# Reshaping a minibinder for a bifunctional nuclease family protein

The surface this binder covers is a patch of strands, flanked by loops and the end of a helix, on a bifunctional nuclease family protein from a Chloroflexota bacterium. It offers nonpolar side chains, charged groups and exposed backbone.

Target sequence: MVRCVVESLRQHPDTKQNAVLLKDASGAVLPIMIGPDTASAIAGALTGNKSERPLTHDLLLSAFEKLGVRVARVGITGFVPFNDPKQTGGVFYATLYLERESERIEVDSRPSDAIALAVRTGAPIDVDDAIFAKSSVKPAV

Starting binder, 64 residues: QPPYSPEMAKKIRAQLRGIMRFAREIGDKDLEARARKVYNDKGANLFAADILQEDVEAKRKAMQ

Modelled complex:
Amino acid sequence: MVRCVVESLRQHPDTKQNAVLLKDASGAVLPIMIGPDTASAIAGALTGNKSERPLTHDLLLSAFEKLGVRVARVGITGFVPFNDPKQTGGVFYATLYLERESERIEVDSRPSDAIALAVRTGAPIDVDDAIFAKSSVKPAV
Amino acid sequence: QPPYSPEMAKKIRAQLRGIMRFAREIGDKDLEARARKVYNDKGANLFAADILQEDVEAKRKAMQ
Repeated sequence: MVRCVVESLRQHPDTKQNAVLLKDASGAVLPIMIGPDTASAIAGALTGNKSERPLTHDLLLSAFEKLGVRVARVGITGFVPFNDPKQTGGVFYATLYLERESERIEVDSRPSDAIALAVRTGAPIDVDDAIFAKSSVKPAV
Repeated sequence: QPPYSPEMAKKIRAQLRGIMRFAREIGDKDLEARARKVYNDKGANLFAADILQEDVEAKRKAMQ
């Protein structure tokens, strides 16, 4: 697993698609495409601005707290490329690693939701070694 | 994310070929290798190509 932080959010000027950029210790960046609603949720949490919706992620964490569940970490743990040799890209999958007392619970998640929870809780973000090695981009030094 | 249109996938690949060509012209083996990696990678997306393109633009500006 490669430990990452959220570097930034981007919106592509032409397509208006959104991505969250995850950065490792070397400065290599993995861009993960996300929807606009979860982009707003992550942006709000990063800036500390609570005026933007996301009641859903806050509600989920309130429910976890009441149930004695904590977010121990999140992981980008799967990637499925599109099945077409003329295509590029694919779908990333995430895992929430939850704990209750000594019980460990894994929940499948969209990367956007997992990252939104990680930013709110301070939980570490990890990326599978093979996924990061394959799909990350190292910007110029 | 849904697949890119054939036109968009072709544009992404063409952008990466242009980046590799620029890197060869200026003798930047690191930039060429990074662009080739993304070009060959099924996981590449529009933002990966754009990040490398920003590097190209910065290098062009530094050469002025």

Every structure and every effect on binding described here comes from computation, and none from experiment. Each mutant carries one swap and is compared with the parent sequence, meaning the best design up to that point.

## Asp41Trp

Problem: Binder loop residue Asp41 forms a salt bridge with target Lys134. What happens if tryptophan takes its place?

Solution: The predicted effect is neutral, and the parent sequence stays. The salt bridge goes, but tryptophan lies against target Phe79, Lys134 and Ser135, which may compensate.

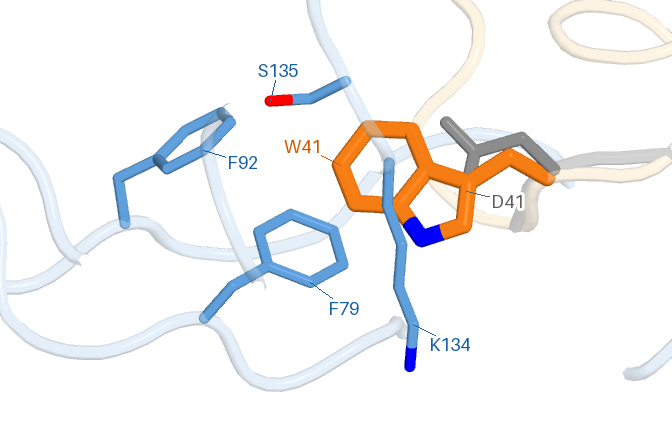
Asp41Trp, with the old side chain gray, the new one orange, and target Phe79, Phe92, Lys134 and Ser135 blue. Each close-up shows one of several predicted models, with close polar atoms joined by dashes; only those that persist from model to model count as bonds in the text.

## Ala48Lys

Problem: Ala48, in the binder's third helix, only grazes target Pro31 and Val137. How does a long, positive lysine fare here?

Solution: This mutant is predicted to bind worse and is dropped. It cannot be placed reliably on the target; possibly a charge is costly beside these nonpolar residues.

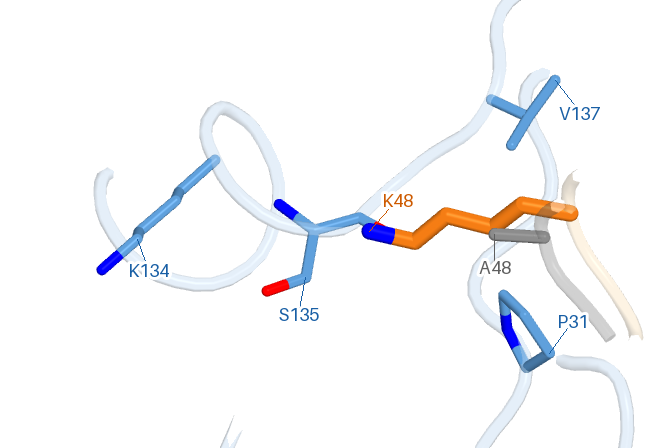
Ala48Lys beside target Pro31, Lys134, Ser135 and Val137.

## Glu54Ile

Problem: Glu54, on the same binder helix, makes a salt bridge with target Arg10. What does isoleucine do?

Solution: The predicted effect is strongly negative, so glutamate stays. No dependable bound structure emerges, but isoleucine cannot pair with arginine's charge, a likely source of the loss.

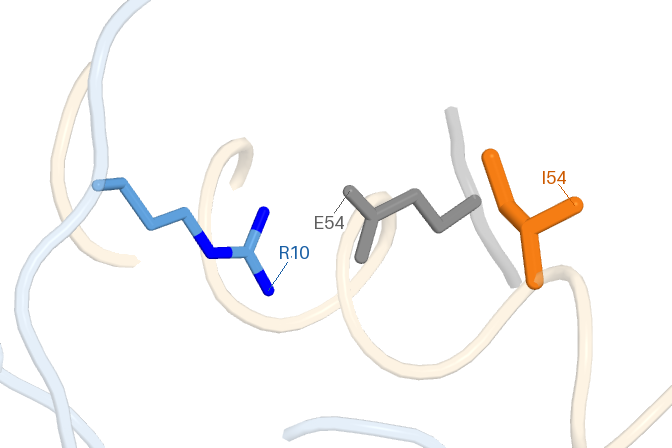
Glu54Ile, laid onto the earlier design's pose, with target Arg10.

## Gln1Tyr

Problem: The binder's first residue, Gln1, rests on target Met33. Does an aromatic tyrosine change anything?

Solution: Predicted binding is about the same, and the swap is not kept. Tyrosine only skims target Met33 and Phe82, so its ring probably buries little surface.

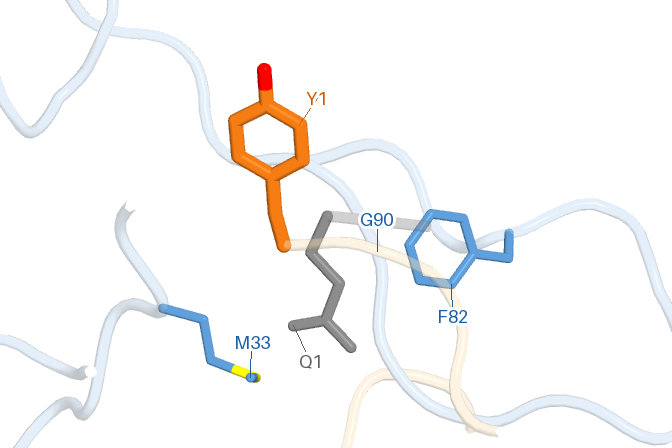
Gln1Tyr with target Met33, Phe82 and Gly90.

## Arg13Ala

Problem: Arg13, in the binder's first helix, hydrogen-bonds to the backbone of target Lys86. What follows from trimming it to alanine?

Solution: The mutant is expected to be a weaker binder and is set aside. Its placement is uncertain, though a methyl group cannot supply that hydrogen bond, which may explain the result.

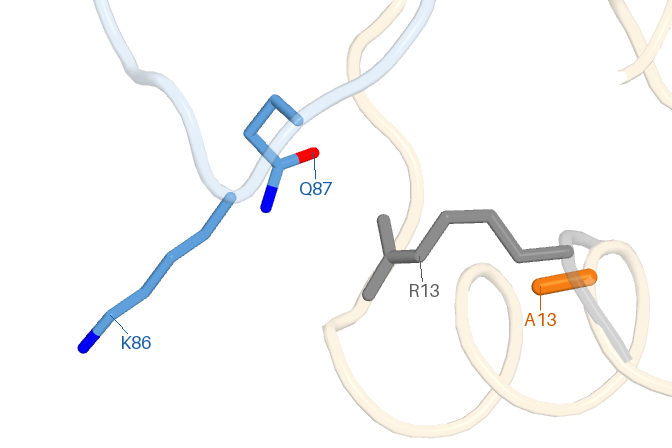
Arg13Ala near target Lys86 and Gln87.

## Phe47Trp

Problem: Phe47, in the binder's third helix, nestles among target Arg10, His12, Gln17, Asn18, Ala19, Pro31 and Met33. How does the larger tryptophan compare?

Solution: The swap is predicted to weaken binding, and phenylalanine remains. The modelled complex is unreliable, so we can only infer that a site fitting one ring accommodates two poorly.

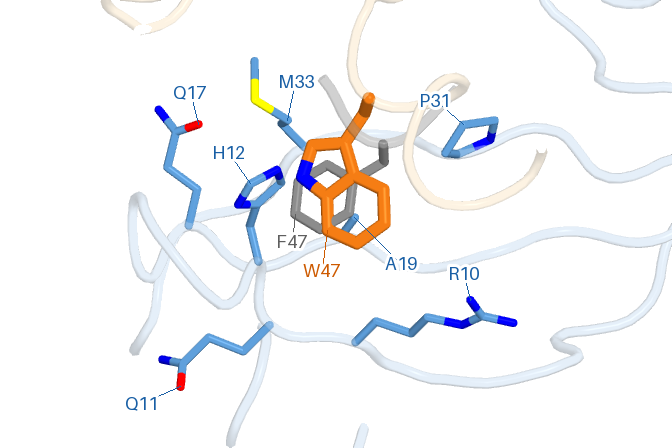
Phe47Trp among target Arg10, His12, Gln17, Ala19, Pro31 and Met33.

## Ile51Gly

Problem: One helical turn along, binder Ile51 leans on target Val137. What if it becomes glycine?

Solution: The mutant is predicted to bind far worse and is discarded. There is no trustworthy pose to inspect. Glycine removes the hydrophobic side chain and tends to destabilize helices, and both may contribute.

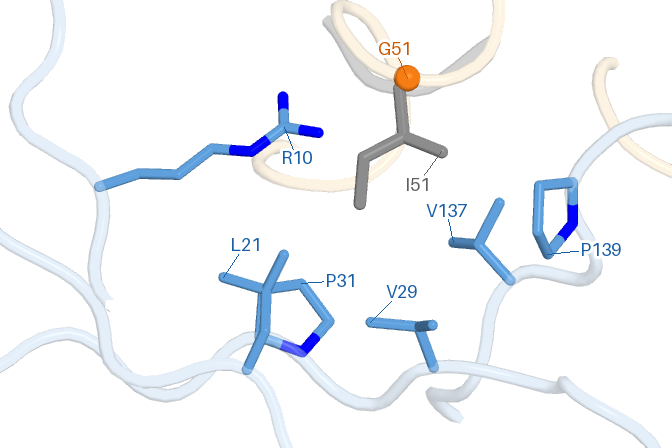
Ile51Gly, laid onto the earlier design's pose, with target Leu21, Val29, Pro31 and Val137.

## Ala48Gln

Problem: Return to binder Ala48 and its faint contact with target Pro31 and Val137. What should we expect from glutamine?

Solution: The predicted effect is positive, and this mutant becomes the parent sequence. Glutamine settles against both residues and hydrogen-bonds to the backbone of target Ser135, while binder Lys37 gains a bond to the backbone of target Lys134. A neutral amide plausibly fills the gap without the charge that lysine brings.

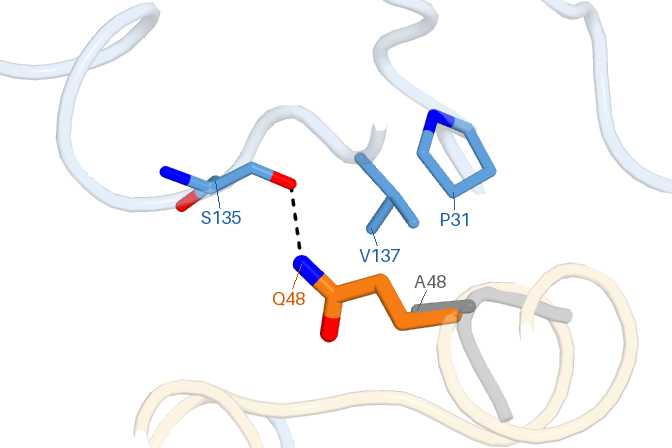
Ala48Gln with target Pro31, Ser135 and Val137.

## Ile51Leu

Problem: Binder Ile51 now touches target Pro31 as well as Val137. Does its isomer leucine behave differently?

Solution: The mutant is predicted to bind about equally well, so isoleucine stays. Leucine keeps both contacts and reaches target Val29. Considered alongside glycine, this suggests that hydrophobic bulk matters more than exact branching.

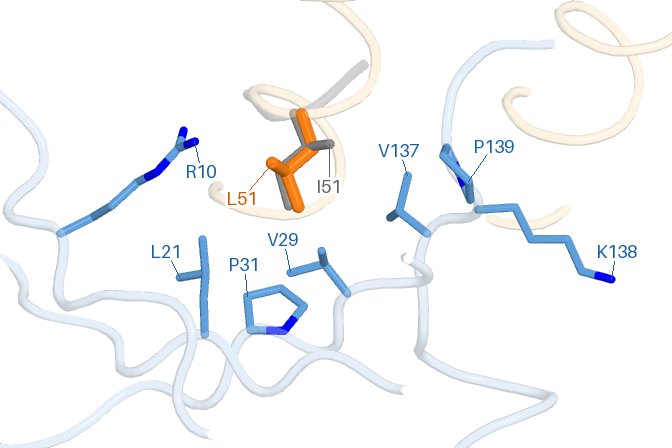
Ile51Leu facing target Leu21, Val29, Pro31 and Val137.

## Ala44Gly

Problem: Binder loop residue Ala44 uses its backbone to hydrogen-bond with target Thr88 and Gly89. What comes of removing its methyl group?

Solution: Glycine is predicted to weaken binding and is not adopted. The bond to Thr88 survives, but the one to Gly89 disappears, as does binder Asp41's salt bridge. Added loop flexibility may outweigh the contacts gained by the binder's first helix.

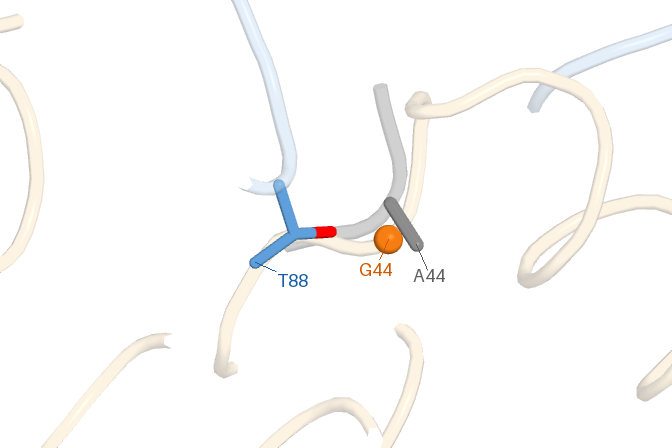
Ala44Gly next to target Thr88.

## Lys42Gln

Problem: In the same binder loop, Lys42 touches target Pro81 and hydrogen-bonds with Phe82, Asp84, Thr88 and Gly89, mostly through their backbone. How does uncharged glutamine do?

Solution: Predicted binding is essentially unchanged, and lysine is retained. Glutamine preserves most of this network, exchanging the bond to target Thr88 for one to the Gln87 backbone. Hydrogen bonding seems more important here than charge.

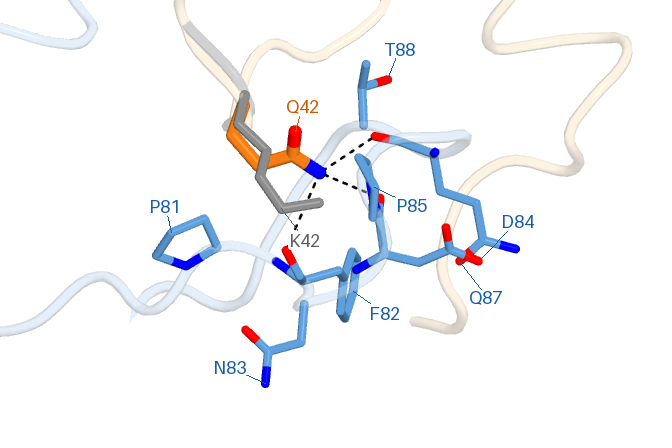
Lys42Gln along target Pro81, Phe82, Asp84, Gln87 and Thr88.

## Ala44Tyr

Problem: Consider binder Ala44 again, with its backbone bonds to target Thr88 and Gly89. What does tyrosine bring?

Solution: The predicted effect is negative, so alanine stays. Tyrosine lies against Thr88 and keeps the Gly89 bond, but the Thr88 bond is lost. Since glycine also loses a bond, alanine may best support this loop's geometry.

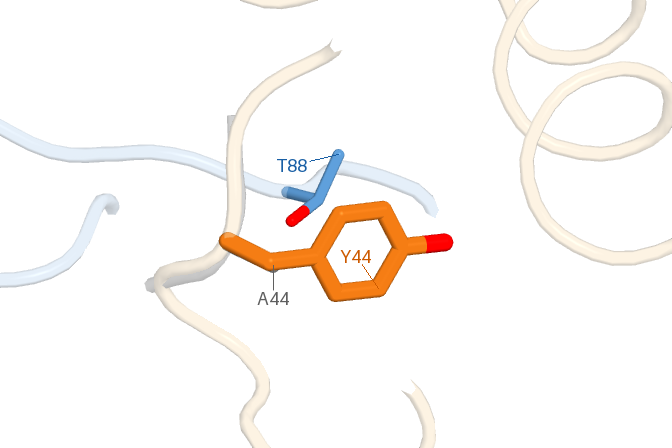
Ala44Tyr beside target Thr88.

## Gly43Ile

Problem: Binder loop residue Gly43 lightly brushes target Phe79, Pro81, Thr88, Gly89 and Gly90. What happens when it becomes isoleucine?

Solution: This mutant is expected to be a much weaker binder and is dropped. Its bound arrangement is unresolved. A branched side chain may crowd the site or forbid a backbone shape that glycine allows.

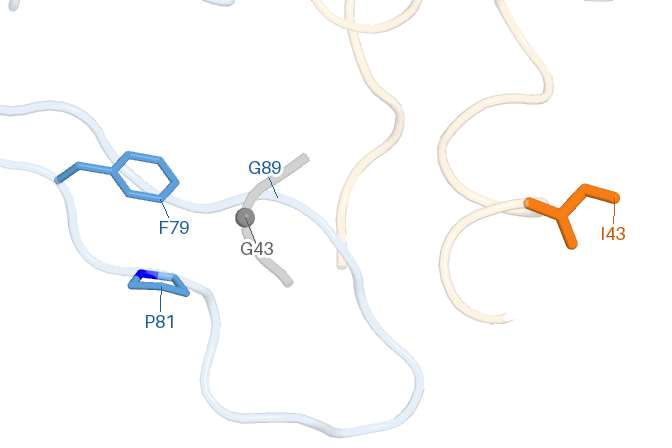
Gly43Ile, laid onto the earlier design's pose, with target Phe79, Pro81 and Gly89.

## Asp55Glu

Problem: Asp55, in the binder's third helix, contacts target Ala140. Does lengthening it to glutamate matter?

Solution: The swap is predicted to strengthen binding and joins Ala48Gln in the parent sequence. Glutamate still meets Ala140 and gains no partner, so the contacts do not explain the improvement. Its greater preference for helices is one possibility.

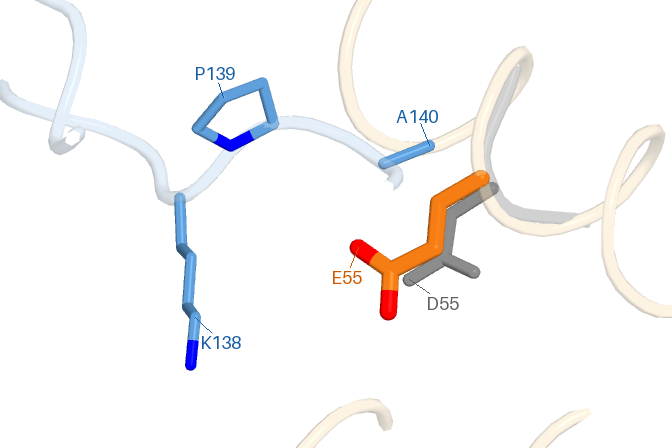
Asp55Glu with target Lys138, Pro139 and Ala140.

## Asp41Ser

Problem: Binder Asp41 still pairs with target Lys134. How does a small, neutral serine fare?

Solution: The mutant is predicted to bind worse, and aspartate remains. Serine just reaches target Pro81 and cannot form the salt bridge, while binder Lys37 loses its bond to target Lys134. Unlike tryptophan, serine apparently offers too little packing in return.

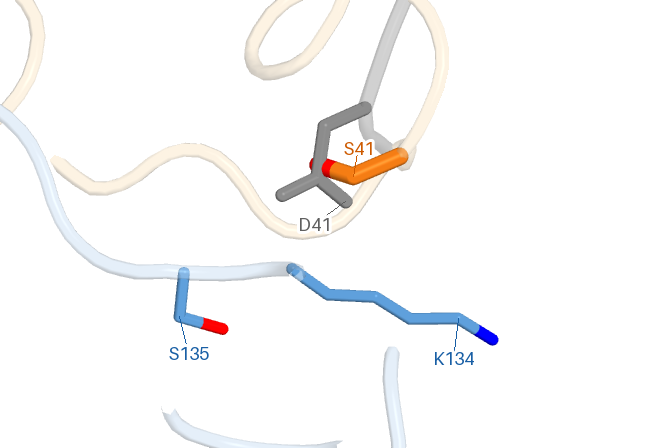
Asp41Ser near target Lys134 and Ser135.

## Gly43Asn

Problem: Binder Gly43 now makes glancing contact with target Phe79, Gly89, Gly90 and Lys134. What about polar asparagine here?

Solution: The predicted effect is negative, and glycine is kept. Asparagine presses against Phe79 and Gly89, but binder Tyr4, Lys37 and Ala44 lose hydrogen bonds to the target. As with isoleucine, adding a side chain probably disturbs the loop's fit.

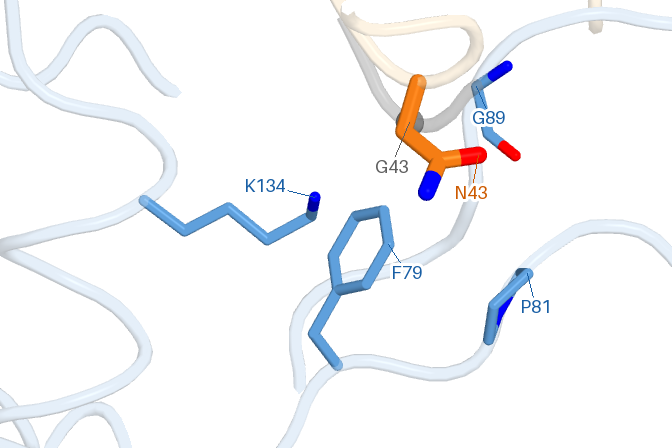
Gly43Asn among target Phe79, Pro81, Gly89 and Lys134.

## Arg34Met

Problem: Arg34, in the binder's second helix, lies against target Lys138 and hydrogen-bonds to its backbone. What does methionine change?

Solution: The predicted effect is neutral, leaving the parent sequence as it is. Methionine instead contacts target Val137, and this nonpolar packing may offset the missing bond.

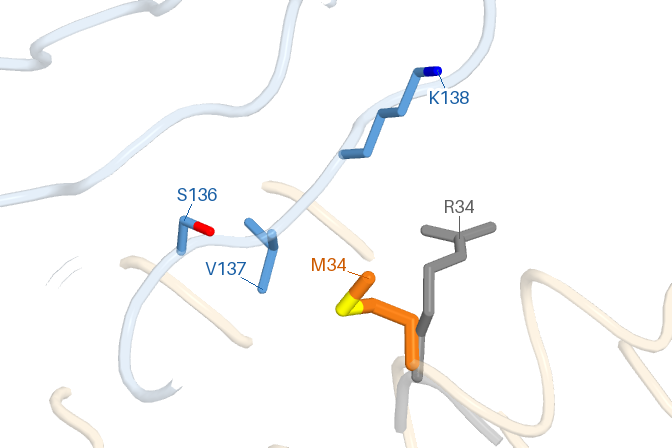
Arg34Met with target Ser136, Val137 and Lys138.

## Pro2Asn

Problem: Pro2, in the binder's N-terminal loop, has only marginal contact with target Gln17 and Phe82. What follows if it becomes asparagine?

Solution: The mutant is predicted to bind far better and becomes the parent sequence. Asparagine itself merely grazes target Gln87, but its neighbors rearrange. Binder Pro3 leaves target Phe82 for Gln17 and Met33, binder Tyr4 trades target Thr88 for Phe82, and binder Gln1 releases Met33. Removing proline's rigid ring may let the segment settle more favorably.

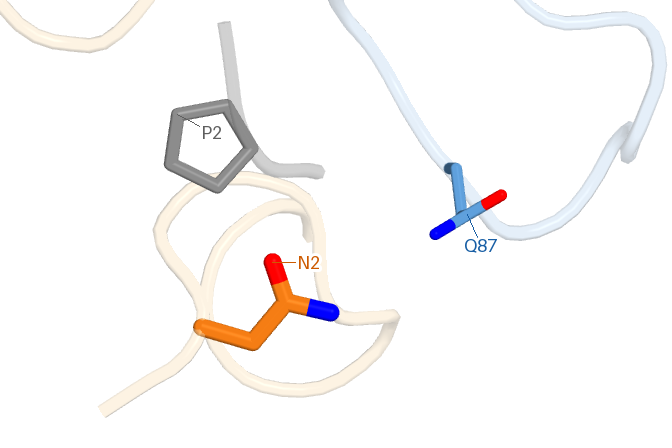
Pro2Asn, with the old binder laid onto the new pose, near target Gln87.

## Pro2Asn+Ala48Gln+Asp55Glu

The best design overall carries these three swaps. It is expected to be a much stronger binder than the starting design, and its interface is modelled with confidence.

Final sequence: QNPYSPEMAKKIRAQLRGIMRFAREIGDKDLEARARKVYNDKGANLFQADILQEEVEAKRKAMQ

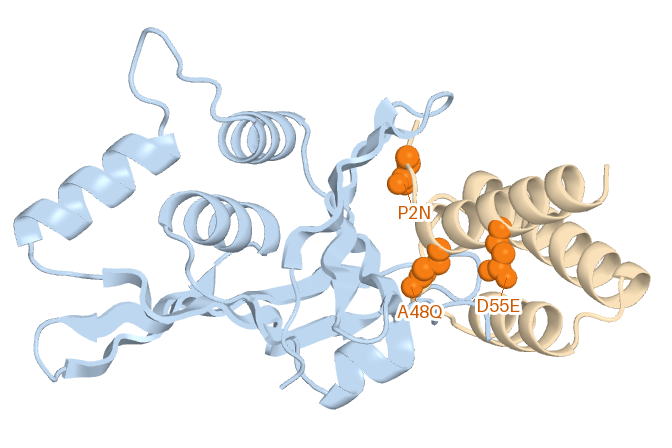
The whole final complex, with the target pale blue, the binder pale orange, and the side chains of Pro2Asn+Ala48Gln+Asp55Glu as orange spheres.

## What this target wants from a binder

The predictions favor an interface built around the binder's third helix. They call for phenylalanine at 47 against the target's strands, glutamine at 48 to reach the backbone of target Ser135, isoleucine or leucine at 51 against target Pro31 and Val137, and glutamate at 54 opposite target Arg10. Glutamate is also preferred to aspartate at 55, for reasons the contacts leave open.

In the preceding binder loop, they favor glycine at 43, alanine at 44, and a hydrogen-bond donor such as lysine or glutamine at 42. Position 41 can engage target Lys134 through either aspartate's charge or tryptophan's broad face. Near the binder's N-terminus, they favor keeping Arg13 and placing asparagine at 2, the latter apparently for the way Pro3 and Tyr4 then sit. Binder positions 1 and 34 tolerate the swaps tried.

The changes to avoid, according to the predictions, are above all isoleucine at binder position 43 or 54 and glycine at 51. Also disfavored are alanine at 13, serine at 41, asparagine at 43, glycine or tyrosine at 44, tryptophan at 47 and lysine at 48.